User: The target is ATP synthase subunit delta from Jeotgalibaca porci.

Target sequence: MDQLENRYANALLELSEENGTLKEDVAQVARVRDALSERDVEQFLIHPHIANAKKQALLKTTFADQVSEQLMGLLFLMFDKQREQAIIPALNAFIDAANQKLGIVEARVVSAKELTEQELSHIHSILKKRLNKTVPIQTVVDPDVLGGFYILVDGQVFDGTLRTELLRMKERLKRGGAMDASKS

Starting minibinder: GLREELREIEEKIPRLARKMAALVAAGASRKNRIMYRLLSTVYDYNVVQREKVKVEIKRVEALQ

The predicted pose of the binder on its target:
Amino acid sequence: MDQLENRYANALLELSEENGTLKEDVAQVARVRDALSERDVEQFLIHPHIANAKKQALLKTTFADQVSEQLMGLLFLMFDKQREQAIIPALNAFIDAANQKLGIVEARVVSAKELTEQELSHIHSILKKRLNKTVPIQTVVDPDVLGGFYILVDGQVFDGTLRTELLRMKERLKRGGAMDASKS
Amino acid sequence: GLREELREIEEKIPRLARKMAALVAAGASRKNRIMYRLLSTVYDYNVVQREKVKVEIKRVEALQ
């Protein structure tokens, strides 16, 4: 599955770079990925007993004036090859690779309580200055988080001060005898 | 079984209708129009499937 989704993503990436349209293409693919990731829509697309013609018609009537011929063609090819389950992963892989080339770095802020707009704006400003990149932020409220908040960038804790506090918190949990075992 | 399939479909239909209604209330953005079209198609499919399954249940029960 990983090799397959990467193959489709790389093909789309090559076309986007050849056409010089990477920025527009990533925005378009992200809209399609978000729309198709809706649970009931995704289940329809991957359903083995729904005819390819119905899946194709859904995409055509919904997206024909919103997506490139290259993206529509890729999706139809994946239906023909019975690879519907790889569609969302392939779109995600393309977005990740395109964002990396465009200097976009997604950040996830995980907090015990919902952050205010002012707190989010402050975090965004710090991240943008530190990374010198465009940093869209996803927020997640996790009541099980001990203290403050985490900022995850590329799967790692960001900022030396926050990183140090998170490492100290993790060390205390390990010393306390698997107090953090719920994560396993 | 056919009755479990029917229950699943009948749970989906009102959920889809509520999602579509929420999209109408949220306004006519491009994102909302796209999602409405997608959910509407899935809704229509499930309505047809519900009726097909109901007919099949009556057919099977008439043989008992």
């Amino acid at each position: 599955m990983d090799q397959l989704e990467n193959r489709y993503a790389n093909a789309l990436l090559e076309l986007s770079e050849e056409n010089g349209t990477l920025k527009e293409d990533v925005a378009q693919v992200a809209r399609v990925r978000d729309a198709l990731s809706e649970r009931d829509v995704e289940q329809f697309l991957i359903h083995p007993h729904i005819a390819n013609a119905k899946k194709q018609a859904l995409l055509k009537t919904t997206f024909a004036d919103q997506v490139s011929e290259q993206l529509m063609g890729l999706l139809f090819l994946m239906f023909d090859k019975q690879r519907e389950q790889a569609i969302i992963p392939a779109l995600n892989a393309f977005i990740d690779a395109a964002n990396q080339k465009l200097g976009i770095v997604e950040a996830r802020v995980v907090s015990a309580k919902e952050l205010t707009e002012q707190e989010l704006s402050h975090i965004h400003s710090i991240l943008k200055k530190r990374l010198n990149k465009t940093v869209p932020i996803q927020t997640v409220v996790d009541p099980d988080v001990l203290g403050g908040f985490y900022i995850l960038v590329d799967g790692q804790v960001f900022d030396g001060t926050l990183r140090t506090e998170l490492l100290r918190m993790k060390e205390r949990l390990k010393r306390g005898g698997a107090m953090d075992a719920s994560k396993s | 079984g056919l009755r479990e399939e029917l229950r699943e479909i009948e749970e989906k239909i009102p959920r889809l209708a509520r999602k579509m209604a929420a999209l109408v209330a949220a306004g006519a953005s491009r994102k909302n129009r796209i999602m409405y079209r997608l959910l509407s198609t899935v809704y229509d499919y499930n309505v047809v499937q519900r009726e097909k399954v109901k007919v099949e249940i009556k057919r099977v029960e008439a043989l008992q």

All structures and binding effects discussed here are computed predictions, not laboratory measurements.

With this binder as the template, how does the swap R15G affect complex formation?

Model: R15G is predicted to leave complex formation about the same. R15, on the binder's first helix, forms a salt bridge with target D40. Glycine gives that up, so the bridge seems dispensable. The template keeps R15.

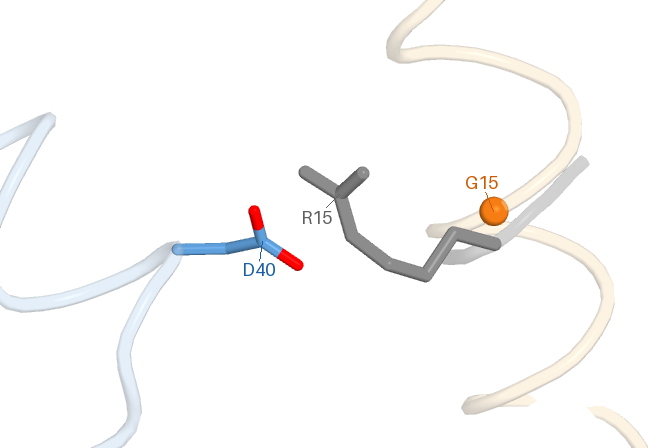
R15G beside target D40, with the old side chain in gray, the new residue in orange and the target in blue. Each close-up shows one of several predicted models, with close polar atoms joined by dashes; the text counts only contacts that most of the models share.

User: Does the L16Y variant show enhanced affinity over the template?

Model: No, predicted affinity is diminished, and L16 stays. Both leucine and tyrosine rest against target D40 from the first helix, so the contacts don't explain the loss.

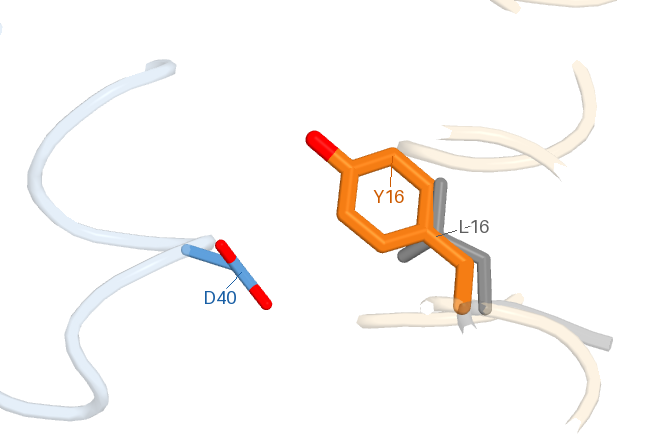
L16Y beside target D40.

User: Might R37K be expected to bind more poorly?

Model: No, it is predicted to bind better, and K37 enters the template. R37, on the binder's second helix, lies against target T62 and hydrogen-bonds to its backbone. Lysine keeps the packing without that bond, which leaves the gain unexplained.

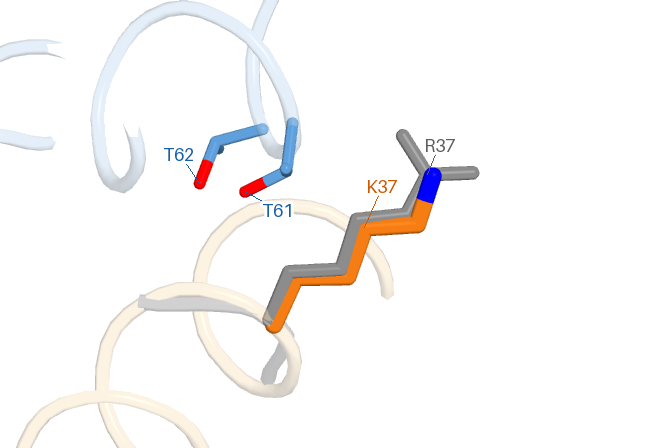
R37K with target T61 and T62.

User: Does L39H help or hurt?

Model: It hurts predicted binding, so the template is unchanged. L39, on the binder's second helix, only grazes target E38, D40 and V41, while histidine settles against E38. A more polar side chain may be a poorer neighbour for the nonpolar V41.

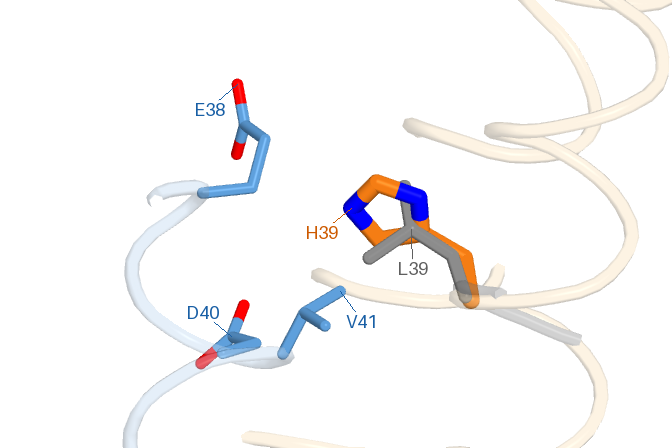
L39H with target E38, D40 and V41.

User: Would L16V with L38V bind more weakly than the template, or more strongly?

Model: More weakly, by prediction, and neither swap is kept. Binder position 16 still meets target D40. On the second helix, binder L38 reaches target A35, V41, L58 and T62, but valine reaches only V41 and L58. Binder L39 and V42 now lean on target V41. The shorter reach at 38 is a plausible cause, though this round cannot separate the swaps.

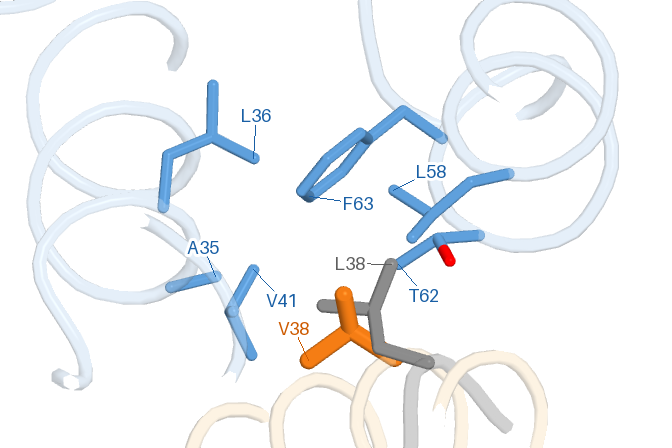
L38V among target A35, V41, L58 and T62.

User: What is the outcome of Y45L for complex formation?

Model: Complex formation is predicted to be strongly disfavoured, so Y45 stays. From the second helix, this tyrosine touches target F44, I50 and K54. Leucine loses I50, and binder K52 ends up near the similarly positive target K54. The long aromatic side chain probably covers a surface that leucine cannot span.

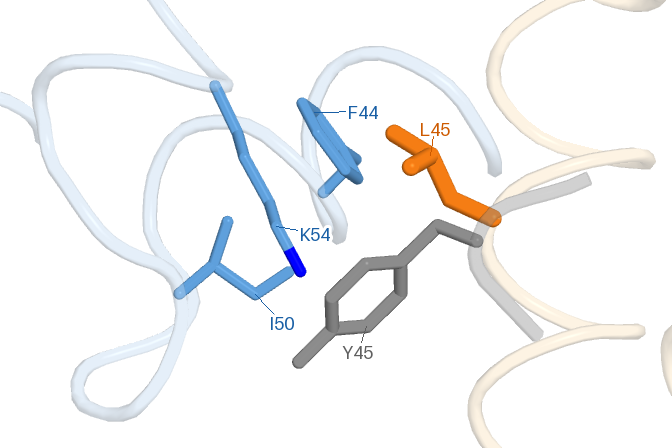
Y45L with target F44, I50 and K54.

User: Does K19A enhance affinity over the template?

Model: No, computed affinity falls, and K19 is retained. This first-helix lysine forms salt bridges with target E38 and D40, whereas alanine makes no lasting contact. Pairing a positive charge with those two acids appears to matter.

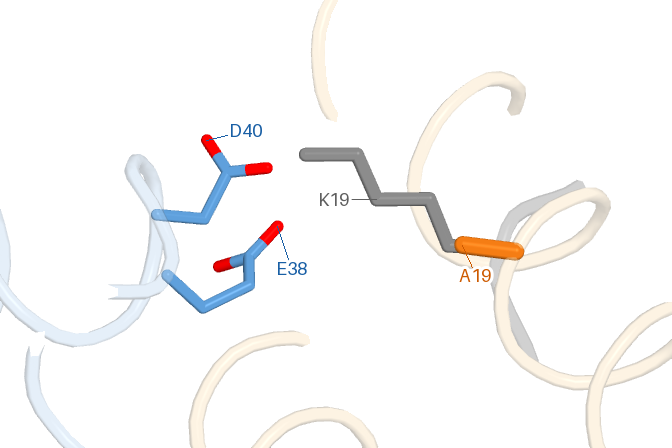
K19A with target E38 and D40.

User: Might the L39A variant bind more poorly?

Model: Yes, much poorer binding is expected, and the swap is dropped. Alanine loses leucine's light touch on target E38, D40 and V41, although binder V42 gains contact with V41. The loss is larger than such faint contacts suggest, so nonpolar bulk here may help seat the helix.

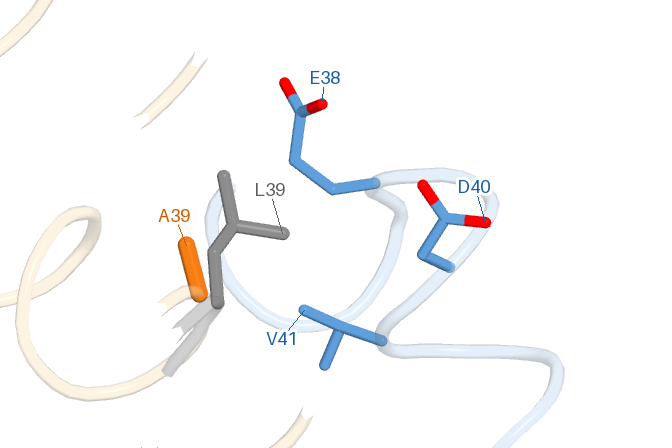
L39A with target E38, D40 and V41.

User: Does V42I help or hurt?

Model: It helps predicted binding, and I42 joins K37 in the template. Valine at this second-helix position contacts target F44, while isoleucine reaches V41 and L58 as well. One extra carbon seems to fill this hydrophobic patch more completely.

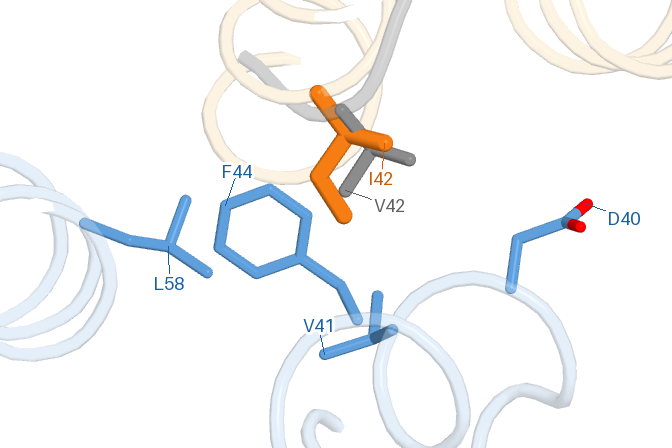
V42I with target V41, F44 and L58.

User: Would R15K with R30E make binding weaker or stronger?

Model: Weaker, according to the prediction, so both arginines stay. Binder K15 fails to keep the salt bridge to target D40. On the second helix, binder R30 lies against target R31 despite their like charges, and glutamate only brushes target R31 and Q66. An opposite charge looks attractive here, but no salt bridge forms. Either swap could contribute to the loss.

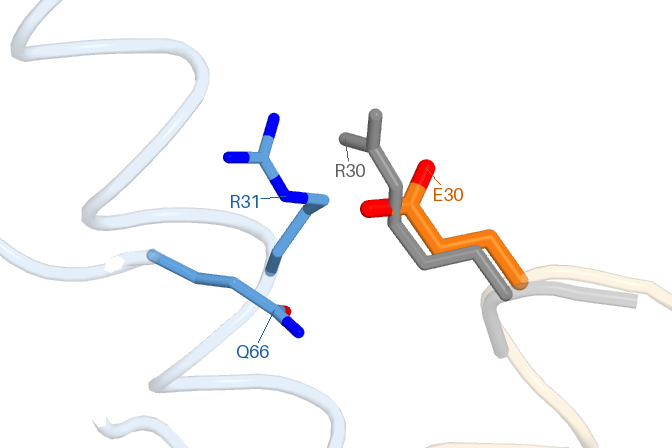
R30E with target R31 and Q66.

User: What does L38Y do to complex formation?

Model: It is predicted to disfavour it heavily, and L38 remains. Leucine nestles among target A35, V41, L58 and T62. With tyrosine, the binder cannot be placed reliably, perhaps because the large, polar-tipped ring does not fit that space.

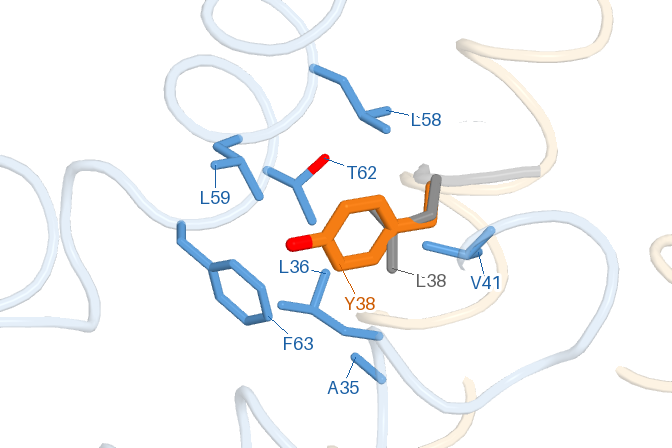
L38Y among target A35, V41, L58 and T62.

User: Does A21E with M35D show enhanced affinity?

Model: No, modelled affinity is diminished, and neither swap carries forward. Binder position 21, on the first helix, has no stable target contact before or after. Binder M35, on the second, rests on target A35 and E38, while aspartate scarcely reaches A35. Lost packing and an acid near E38 could explain the result, but this round does not isolate M35D.

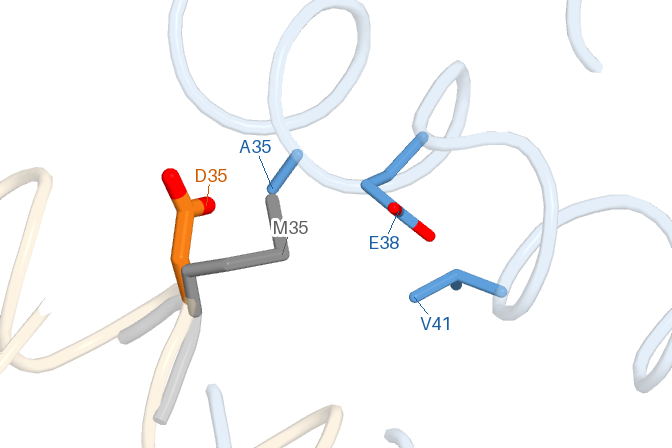
M35D with target A35, E38 and V41.

User: Might K12L with L39F be expected to bind more poorly?

Model: No, better binding is predicted, and both swaps enter the template. On the binder's first helix, K12 has no persistent target contact, whereas L12 meets target D40. Binder F39 sits against target E38 and V41, which leucine only skimmed. A large nonpolar residue at 39 makes sense given the losses with histidine and alanine, but the credit cannot be assigned to either swap alone.

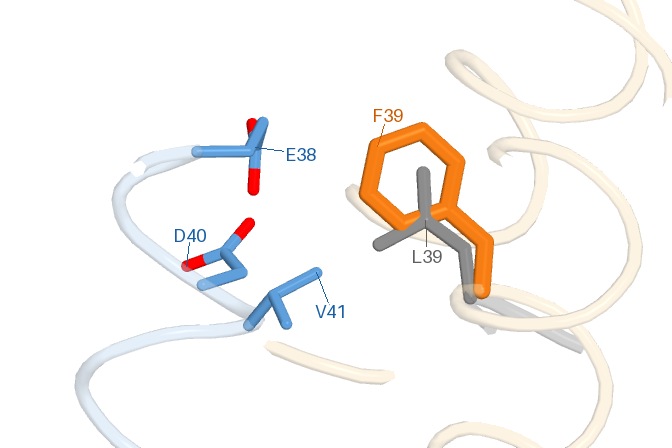
L39F with target E38, D40 and V41.

User: Does R30M help or hurt?

Model: Neither, as predicted binding is about equal, and the template keeps R30. Methionine preserves the contact with target R31, adds target Q66 and removes the pairing of like charges. That repulsion therefore seems to cost little.

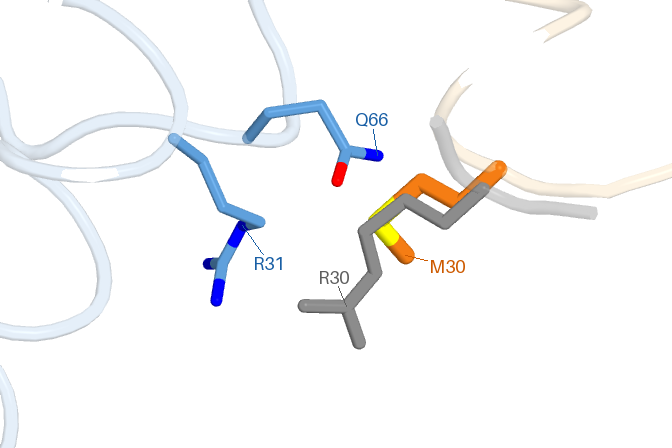
R30M with target R31 and Q66.

User: Would M35D alone bind more weakly or more strongly than the template?

Model: Far more weakly, the prediction suggests, so M35 stays. Its packing against target A35 and E38 again dwindles to a faint contact with A35. This time the swap is isolated, though on a newer template. A short, negative side chain probably both leaves a gap and repels target E38.

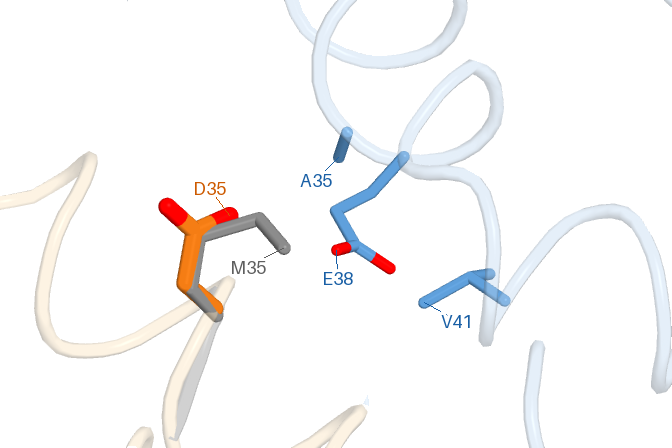
M35D beside target A35, E38 and V41.

User: How does I42W affect complex formation?

Model: Complex formation is predicted to be sharply disfavoured, and I42 is kept. Isoleucine fits against target V41, F44 and L58, but tryptophan yields no trustworthy arrangement of the complex. The site apparently has room for a little more than valine, though not for a double ring.

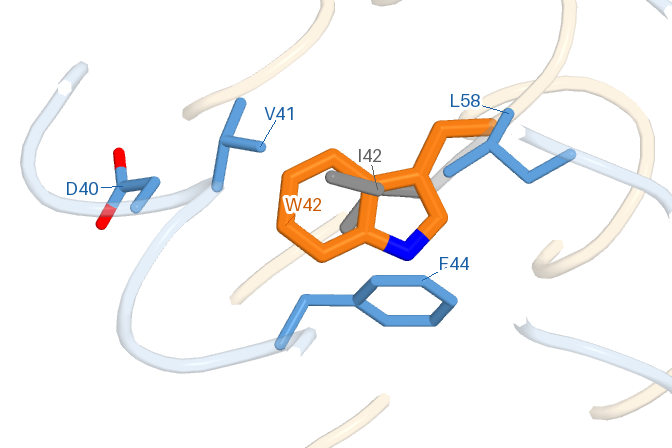
I42W with target V41, F44 and L58.

User: Does the K19E variant have higher affinity than the template?

Model: No, its predicted affinity is much lower, so K19 stays. The salt bridges to target E38 and D40 vanish, and binder I42 loses touch with target L58. The drop exceeds that of K19A on an earlier template, consistent with repulsion adding to the lost attraction.

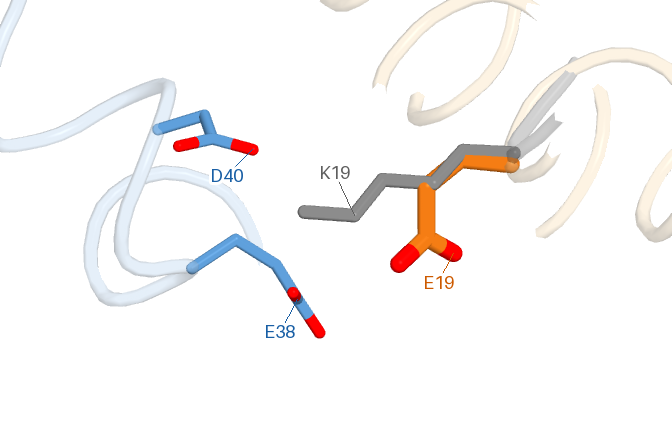
K19E with target E38 and D40.

User: Might L38N bind the target more poorly?

Model: Yes, far poorer binding is expected, and L38 is retained. The binder shifts, and instead of sitting among target A35, V41, L58 and T62, its residue 38 hydrogen-bonds to target R108 and touches L152. Binder R30 also loses target R31, and binder I34 loses target F63. A polar amide seems unable to anchor the helix in leucine's largely nonpolar site.

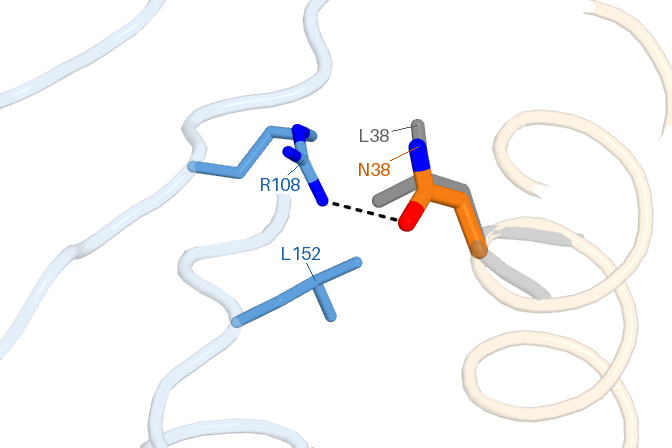
L38N with target R108 and L152, the old binder overlaid on the new pose.

User: Which design is best overall, and what does this target want from a binder?

Model: The best carries K12L, R37K, L39F and V42I. It is predicted to bind far better than the starting design, with a confidently modelled interface.

Its sequence: GLREELREIEELIPRLARKMAALVAAGASRKNRIMYKLFSTIYDYNVVQREKVKVEIKRVEALQ

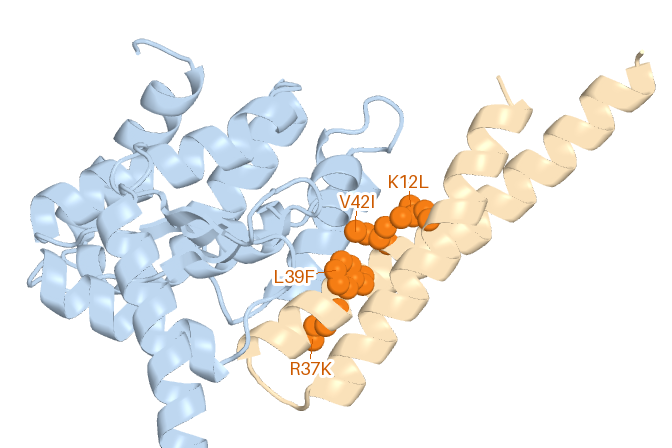
The whole final complex, with the target in pale blue, the binder in pale orange and side chains that differ from the start as orange spheres.

The predictions favour a second helix that lays well-sized hydrophobic side chains on the target surface around A35, V41, F44 and L58. On the binder, that means methionine at 35, leucine at 38, isoleucine at 42 and tyrosine at 45. Position 39 prefers nonpolar bulk, with phenylalanine favoured in combination with L12. Binder I34 and T41 also contact the target, but no round varies them.

They also favour a positive side chain at binder position 19, facing target E38 and D40, and lysine over arginine at binder position 37. The charges at binder positions 15 and 30 seem less important, since each can be removed singly with little predicted effect.

The changes to avoid on the binder are acids at 19 or 35, large rings at 38 or 42, smaller or more polar residues at 38 or 39, leucine at 45 and tyrosine at 16.